# Mutations in a minibinder directed at an ASCH domain-containing protein

The target was an ASCH domain-containing protein from Actinomycetes.

Target sequence: MRILTVRQPYAWQIIHGDKTIENRTRNIAGTYRGPVAIHAALKPDMDALRDVPTRNLPGIPRIHHYGAILGVVDLIGVHHDKECECSCSVWALPVHFHLHLQNPQALDSPIEYTGALGLRTITDESIIERLG

Starting binder sequence: MKSKKEIRKIIERLMKALKGDAETQKEGLREIIEFAADSDDEVYQRLAKHARKFVKKLDGSPDEISFSDQLRFHLLARFYLKEAKQ

In silico complex, binder last:
């Protein structure tokens, strides 16, 4: 099981919303395809939380979880934006690699976990069992 | 073709407008759309395409604008602001 750290509120959008693409300036997945735990970073995107209006938002939590695994997705593909020119998703950014995610499975309760850079492997078997 | 400084100011005004009500948002979005109509830069044409879609939704169903809609556009606008600063 690999883990991917994403800032809130984007981590919530991957698990509970419609965000099927993660944007990265490098191909952090290499050739890996398969299950990925989505970890909400300890530090959020503060500009997004402050500046994006929250009107008309039924179902979005008023308080996000931080420093915790929210759920698991399947990483099914990776390509650079030059191949699709942002046509693959409404979430796609120019000049980035687009990591394609599907089948989000939310945990009943988030699991506190220390994040990591890139796409790291979880080695704690008790954590891996709780994700399964 | 406008300078990078002029482009940056237009996007900064858009970022401020996006915090406001629907009419304020539309004013900022229309400024980006108008700028892109006079620009040869394909990078900003992508932003204008998304701005046109957002204006259409604001005109049709403003109460149905979701947090996700606004978050996506905020993220995209911030990307272009960083590009204009370089």
């Amino acid at each position: 099981m690999r883990i991917l750290t994403v800032r809130q509120p984007y981590a919530w959008q991957i698990i509970h919303g419609d965000k099927t693409i993660e944007n990265r300036t490098r191909n952090i997945a290499g050739t890996y395809r398969g299950p990925v735990a989505i970890h909400a970073a300890l530090k959020p995107d503060m500009d997004a939380l402050r500046d994006v209006p929250t009107r008309n938002l039924p179902g979005i939590p008023r308080i996000h979880h931080y420093g915790a695994i929210l759920g698991v997705v399947d990483l099914i593909g990776v390509h650079h934006d030059k191949e699709c020119e942002c046509s693959c998703s409404v979430w796609a950014l120019p000049v980035h690699f687009h990591l394609h995610l599907q089948n989000p499975q939310a945990l009943d309760s988030p699991i506190e976990y220390t994040g990591a850079l890139g796409l790291r492997t979880i080695t704690d078997e008790s954590i891996i069992e709780r994700l399964g | 073709m406008k300078s990078k400084k002029e482009i940056r100011k237009i996007i900064e005004r858009l970022m401020k407008a996006l915090k406001g009500d629907a009419e304020t948002q539309k004013e900022g979005l229309r400024e980006i759309i108008e700028f892109a109509a006079d620009s040869d830069d394909e990078v900003y044409q992508r932003l204008a395409k998304h701005a046109r879609k957002f204006v259409k939704k604001l005109d049709g169903s403003p109460d149905e604008i979701s947090f996700s809609d606004q978050l996506r556009f905020h993220l995209l606008a911030r990307f272009y602001l960083k590009e204009a600063k370089q």

All structures and changes in binding were computational predictions, and none was checked by measurement.

## Helix 3 and the loop before helix 4

With binder mutations lysine 53 to phenylalanine and serine 66 to threonine, predicted affinity for the target rose. Position 53, in helix 3, made no lasting target contact before or after. In the loop, Ser66 had grazed target Asn56 and Leu57, whereas Thr66 grazed Leu57 and Pro58. Binder His74 gained contact with target Asp51, and binder Gln70 lost its hydrogen bond to the target Pro53 backbone. These shifts did not clearly explain the gain, and neither mutation could be credited alone. This variant became the reference.

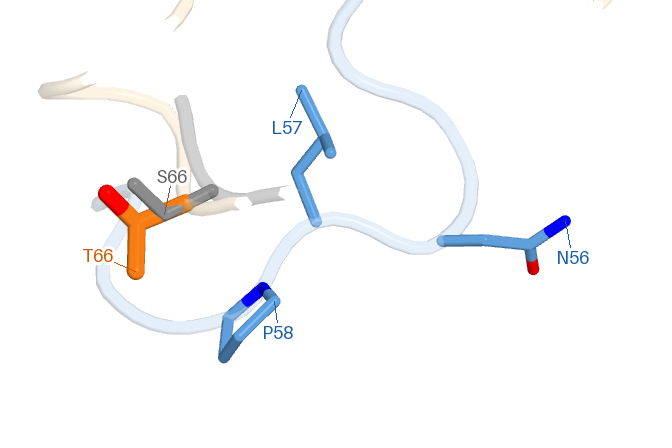
Serine 66 to threonine near target Asn56, Leu57 and Pro58, with the old side chain gray, the new one orange and target residues blue. Here and below, any dashes link polar atoms that lie close in one sampled model; a bond that most other predictions lack is treated as absent in the text.

## Helix 4 and its surroundings

Predicted binding deteriorated sharply after phenylalanine 67 to asparagine and leucine 71 to phenylalanine, both in helix 4. Asn67 hydrogen-bonded to target Gln13 and the Pro58 backbone but gave up the packing of Phe67 against Pro9, Val52 and Thr54. Phe71 moved onto those residues, leaving target Tyr10, Gln13 and Trp91. The polar bonds may have been poor compensation for the original nonpolar fit, and the reference was kept.

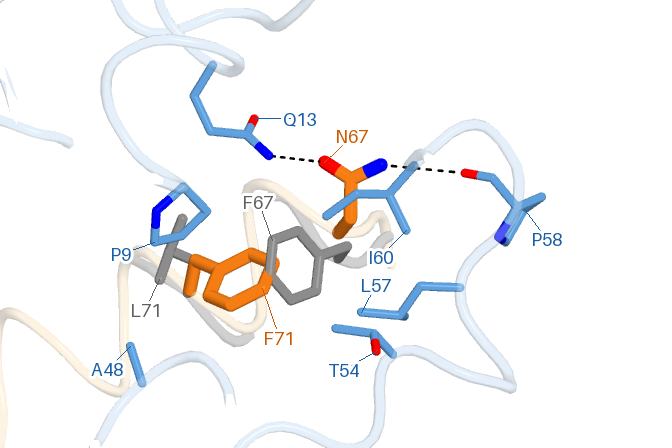
Phenylalanine 67 to asparagine and leucine 71 to phenylalanine, with target Pro9, Gln13, Thr54 and Pro58.

The binder bearing tyrosine 80 to arginine, in helix 4, was predicted to engage the target less tightly than the reference. Tyr80 had rested against target Pro94, whereas Arg80 found no stable partner. Aromatic rings stack well on proline, so losing this contact probably outweighed the new ones formed elsewhere.

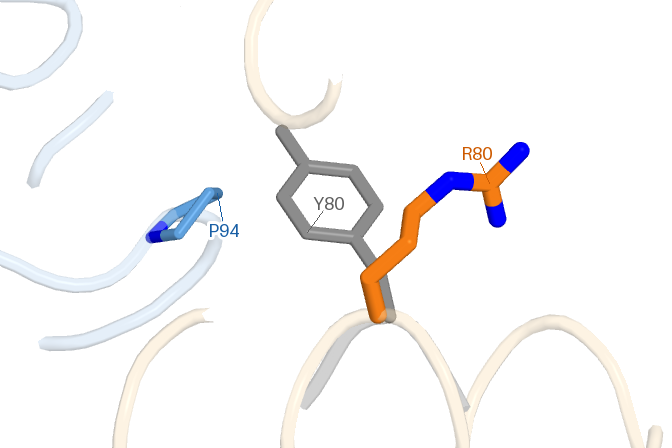
Tyrosine 80 to arginine beside target Pro94.

Glycine 20 to alanine with phenylalanine 79 to leucine was, in predicted binding, much worse. Loop position 20 had no persistent target contact in either form, and Leu79, in helix 4, retained target Pro94 and His96, so the contacts left the loss unexplained. Leucine may have covered those rings less well, or alanine may have strained the loop.

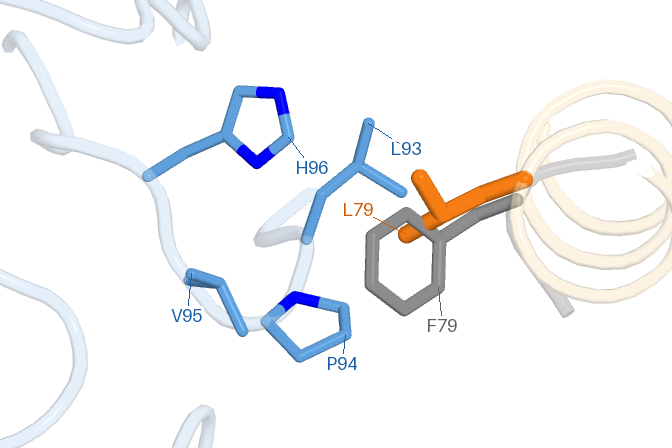
Phenylalanine 79 to leucine beside target Pro94 and His96.

With phenylalanine 67 to tyrosine, predicted affinity stayed about where it was. Tyr67 kept target Val52, Thr54 and Ile60, exchanged Pro9 and Leu57 for Pro61, and formed a backbone-to-backbone hydrogen bond with Pro58. Either aromatic ring apparently suited this largely nonpolar patch, and the reference kept phenylalanine.

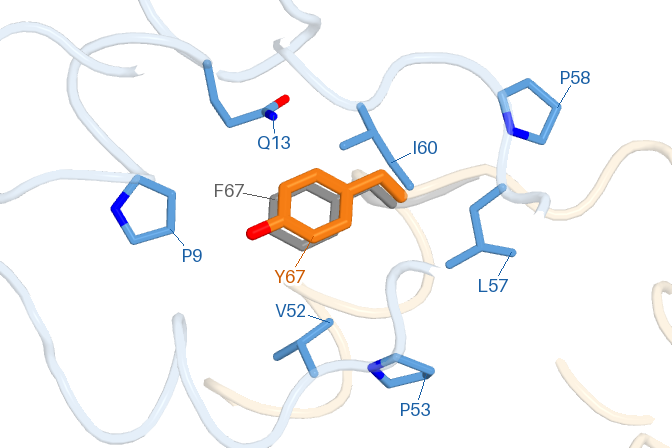
Phenylalanine 67 to tyrosine among target Pro9, Val52, Pro58 and Ile60.

Modelled binding declined after serine 68 to proline and phenylalanine 79 to isoleucine. Ser68, early in helix 4, had hydrogen-bonded to target Asp18, whereas Pro68, which has no donor, lay against Gln13 and Gly59. Ile79 kept target Pro94 but traded His96 for Leu93. Either lost contact could have been responsible.

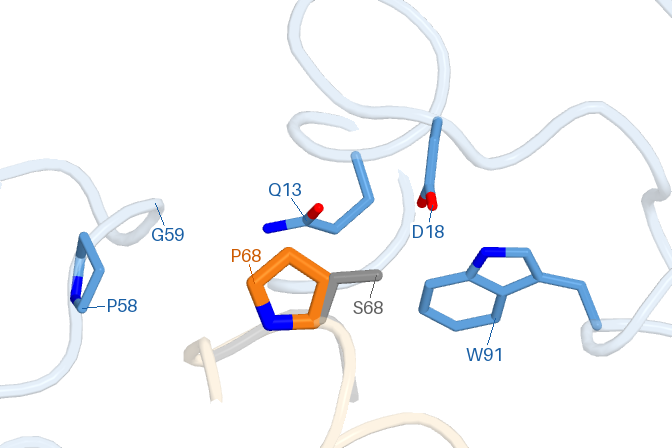
Serine 68 to proline near target Gln13, Asp18 and Gly59.

The variant combining phenylalanine 67 to tyrosine with leucine 71 to isoleucine was expected to bind less tightly than the reference. Tyr67 again occupied the patch around target Val52 and Ile60. Ile71 retained target Pro9, Tyr10 and Trp91 but exchanged Gln13 for Ala48 and Val52. Because Tyr67 alone had been neutral, isoleucine was the likelier cause, perhaps because branching near the backbone altered the fit.

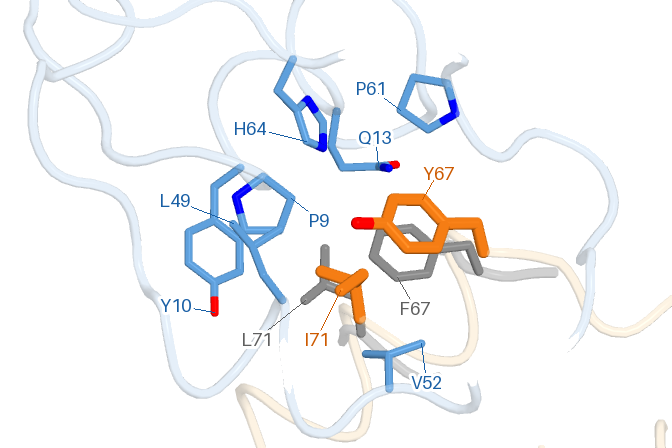
Phenylalanine 67 to tyrosine and leucine 71 to isoleucine, with target Pro9, Tyr10, Val52 and Pro61.

The predicted effect of leucine 71 to tyrosine alone was strongly unfavorable. Tyr71 kept target Pro9 but left Tyr10, Gln13 and Trp91 for Ala48 and Val52, while binder Phe67 lost target Pro9 and Val52. As with Phe71, the ring appeared too bulky for the leucine site and intruded on the space used by position 67.

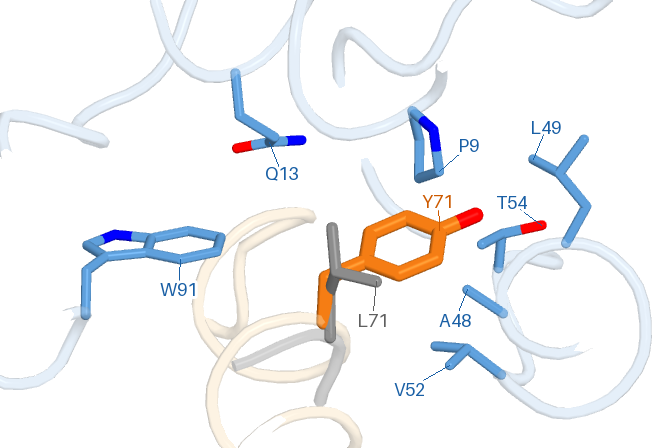
Leucine 71 to tyrosine among target Pro9, Ala48, Val52 and Trp91.

With phenylalanine 67 to leucine and glutamine 70 to aspartate, both in helix 4, computed affinity fell steeply. The smaller Leu67 reached target Asn56, Leu57 and Ile60 but no longer Pro9, Val52 or Thr54. Asp70 kept target Pro53, exchanged Leu57 for Val52 and formed a salt bridge with Arg55. Reduced packing and a charge beside nonpolar residues were both plausible costs.

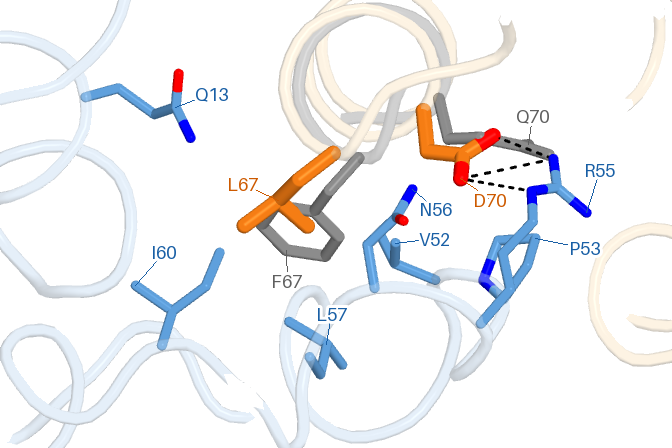
Phenylalanine 67 to leucine and glutamine 70 to aspartate, with target Val52, Pro53, Arg55 and Ile60.

## Helix 1 and the polar positions of helix 4

Predicted binding weakened after leucine 18 to asparagine in binder helix 1. Both side chains made only marginal contact with target Pro53, although binder Arg46 lost contact with target Glu85. The interface offered little explanation, but asparagine is a poor helix former and may have unsettled helix 1.

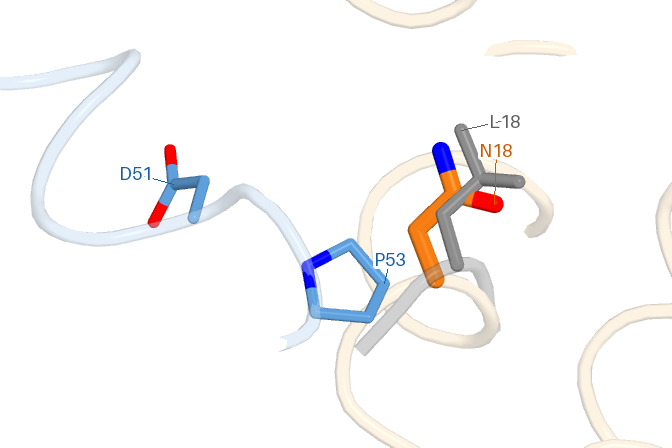
Leucine 18 to asparagine near target Asp51 and Pro53.

The binder bearing arginine 78 to isoleucine was predicted to engage the target far less tightly than the reference. Arg78, in helix 4, had formed a salt bridge with target Asp45, despite lying near the like-charged target Arg7. The variant could not be placed reliably on the target, so its contacts were unknown. Isoleucine cannot pair with aspartate, which suggested that the charge mattered.

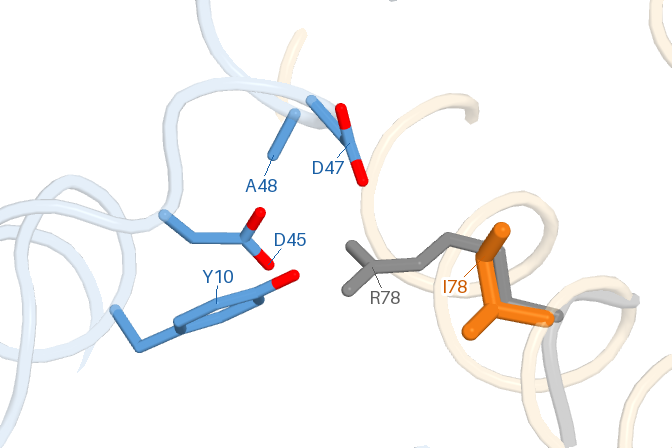
Arginine 78 to isoleucine near target Asp45 and Asp47.

Arginine 78 to lysine was, by prediction, neutral. Lys78, still near target Arg7, preserved the salt bridge with Asp45 and added one with Asp47. This supported a need for positive charge rather than for arginine specifically. The reference retained Arg78.

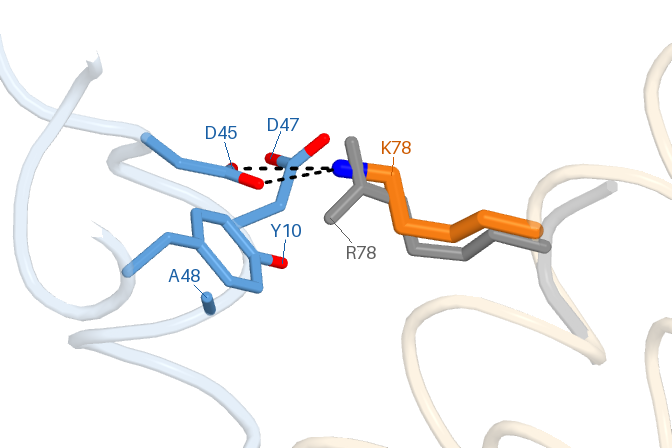
Arginine 78 to lysine near target Asp45 and Asp47.

With glutamine 70 to aspartate alone, predicted affinity dropped markedly. Asp70 again kept target Pro53, lost Leu57 and paired with Arg55. A short, charged side chain probably suited the nonpolar surface poorly, and the salt bridge did not compensate. This mutation could therefore have accounted for the earlier loss alongside Leu67, leaving the effect of that leucine unresolved.

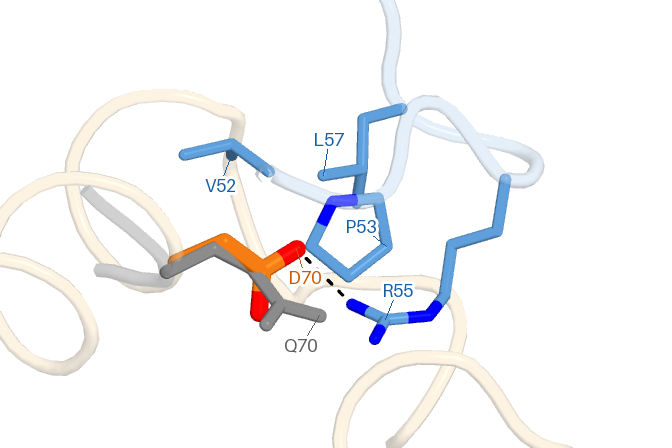
Glutamine 70 to aspartate beside target Pro53, Arg55 and Leu57.

Modelled binding deteriorated greatly after serine 68 to glutamate. Like Pro68, Glu68 lost the hydrogen bond to target Asp18, and it lay instead against Gln13 and Trp91. Replacing a small donor with a larger acid near an aspartate probably added repulsion to that loss.

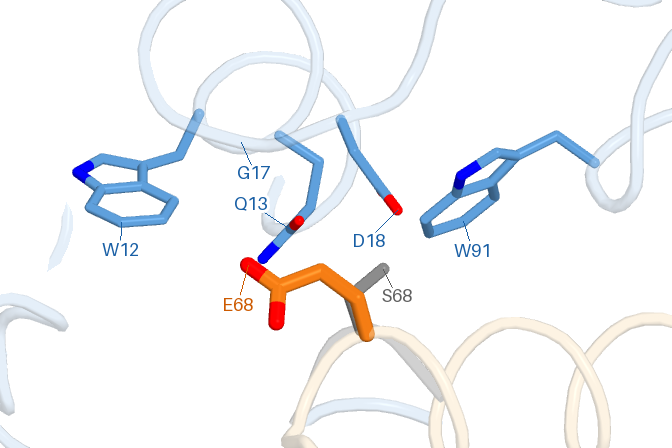
Serine 68 to glutamate near target Gln13, Asp18 and Trp91.

The binder bearing leucine 18 to glutamine was expected to bind about as tightly as the reference and was not carried forward. Gln18 made fuller contact with target Pro53 than leucine had. Glutamine is longer and more helix-compatible than asparagine, suggesting that length or helix stability mattered more here than polarity.

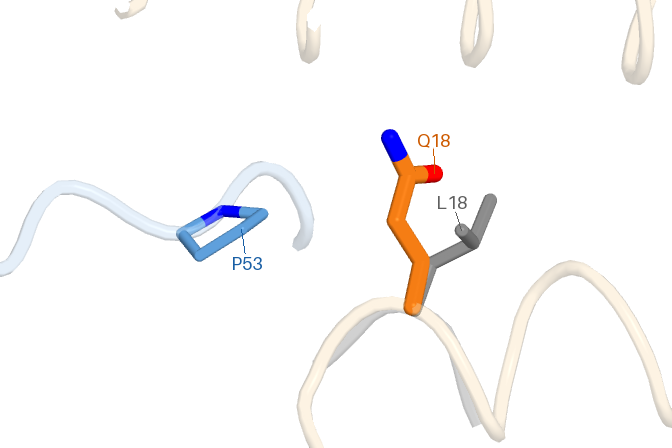
Leucine 18 to glutamine beside target Pro53.

In a word, predicted binding with arginine 72 to lysine, in helix 4, was better. Lys72 preserved the salt bridge with target Asp18 and the packing against Val90 and Trp91. Binder Leu75 gained target Trp91, while binder Arg46 and His74 lost target Glu85 and Asp51, respectively. The slimmer lysine may have eased packing around Trp91, but the same Leu75 contact had appeared in weaker variants, so the cause remained uncertain. This variant became the reference.

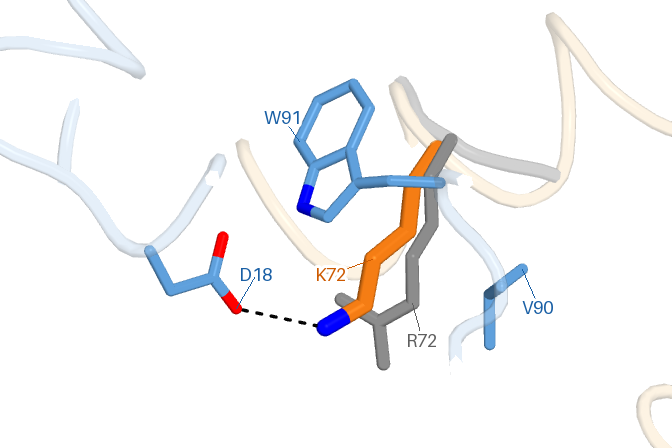
Arginine 72 to lysine beside target Asp18, Val90 and Trp91.

## The complete interface

The best design carried lysine 53 to phenylalanine, serine 66 to threonine and arginine 72 to lysine. Its interface was modelled with confidence, and it was predicted to bind far better than the starting binder.

Final binder sequence: MKSKKEIRKIIERLMKALKGDAETQKEGLREIIEFAADSDDEVYQRLAKHARFFVKKLDGSPDEITFSDQLKFHLLARFYLKEAKQ

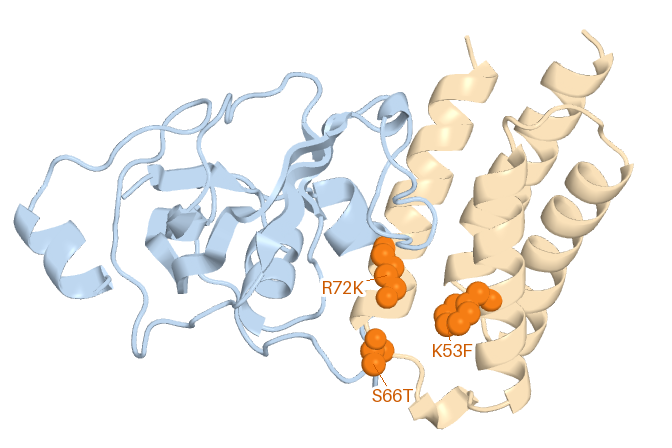
The final complex, with the target pale blue, the binder pale orange and side chains that differ from the start as orange spheres.

The predictions favored an interface carried by binder helix 4. Its nonpolar face was best served by phenylalanine or tyrosine at 67 against target Val52 and Ile60, leucine at 71 against Pro9, Tyr10 and Trp91, and tyrosine at 80 against Pro94. Phe79 also appeared worth keeping, although it was never changed alone. Binder His74 and Leu75 added packing, and Lys19 and Arg46 paired with target Asp51 and Asp81, but none of these was varied.

Among polar positions, the predictions favored a small hydrogen-bond donor at 68 and lysine at 72, both facing target Asp18, and a positive charge at 78 facing Asp45. Phe53 and Thr66 were supported only as a pair. The predictions argued against acids at binder positions 68 and 70, aromatic rings and probably isoleucine at 71, an uncharged hydrophobic residue at 78, arginine at 80 and asparagine at 18.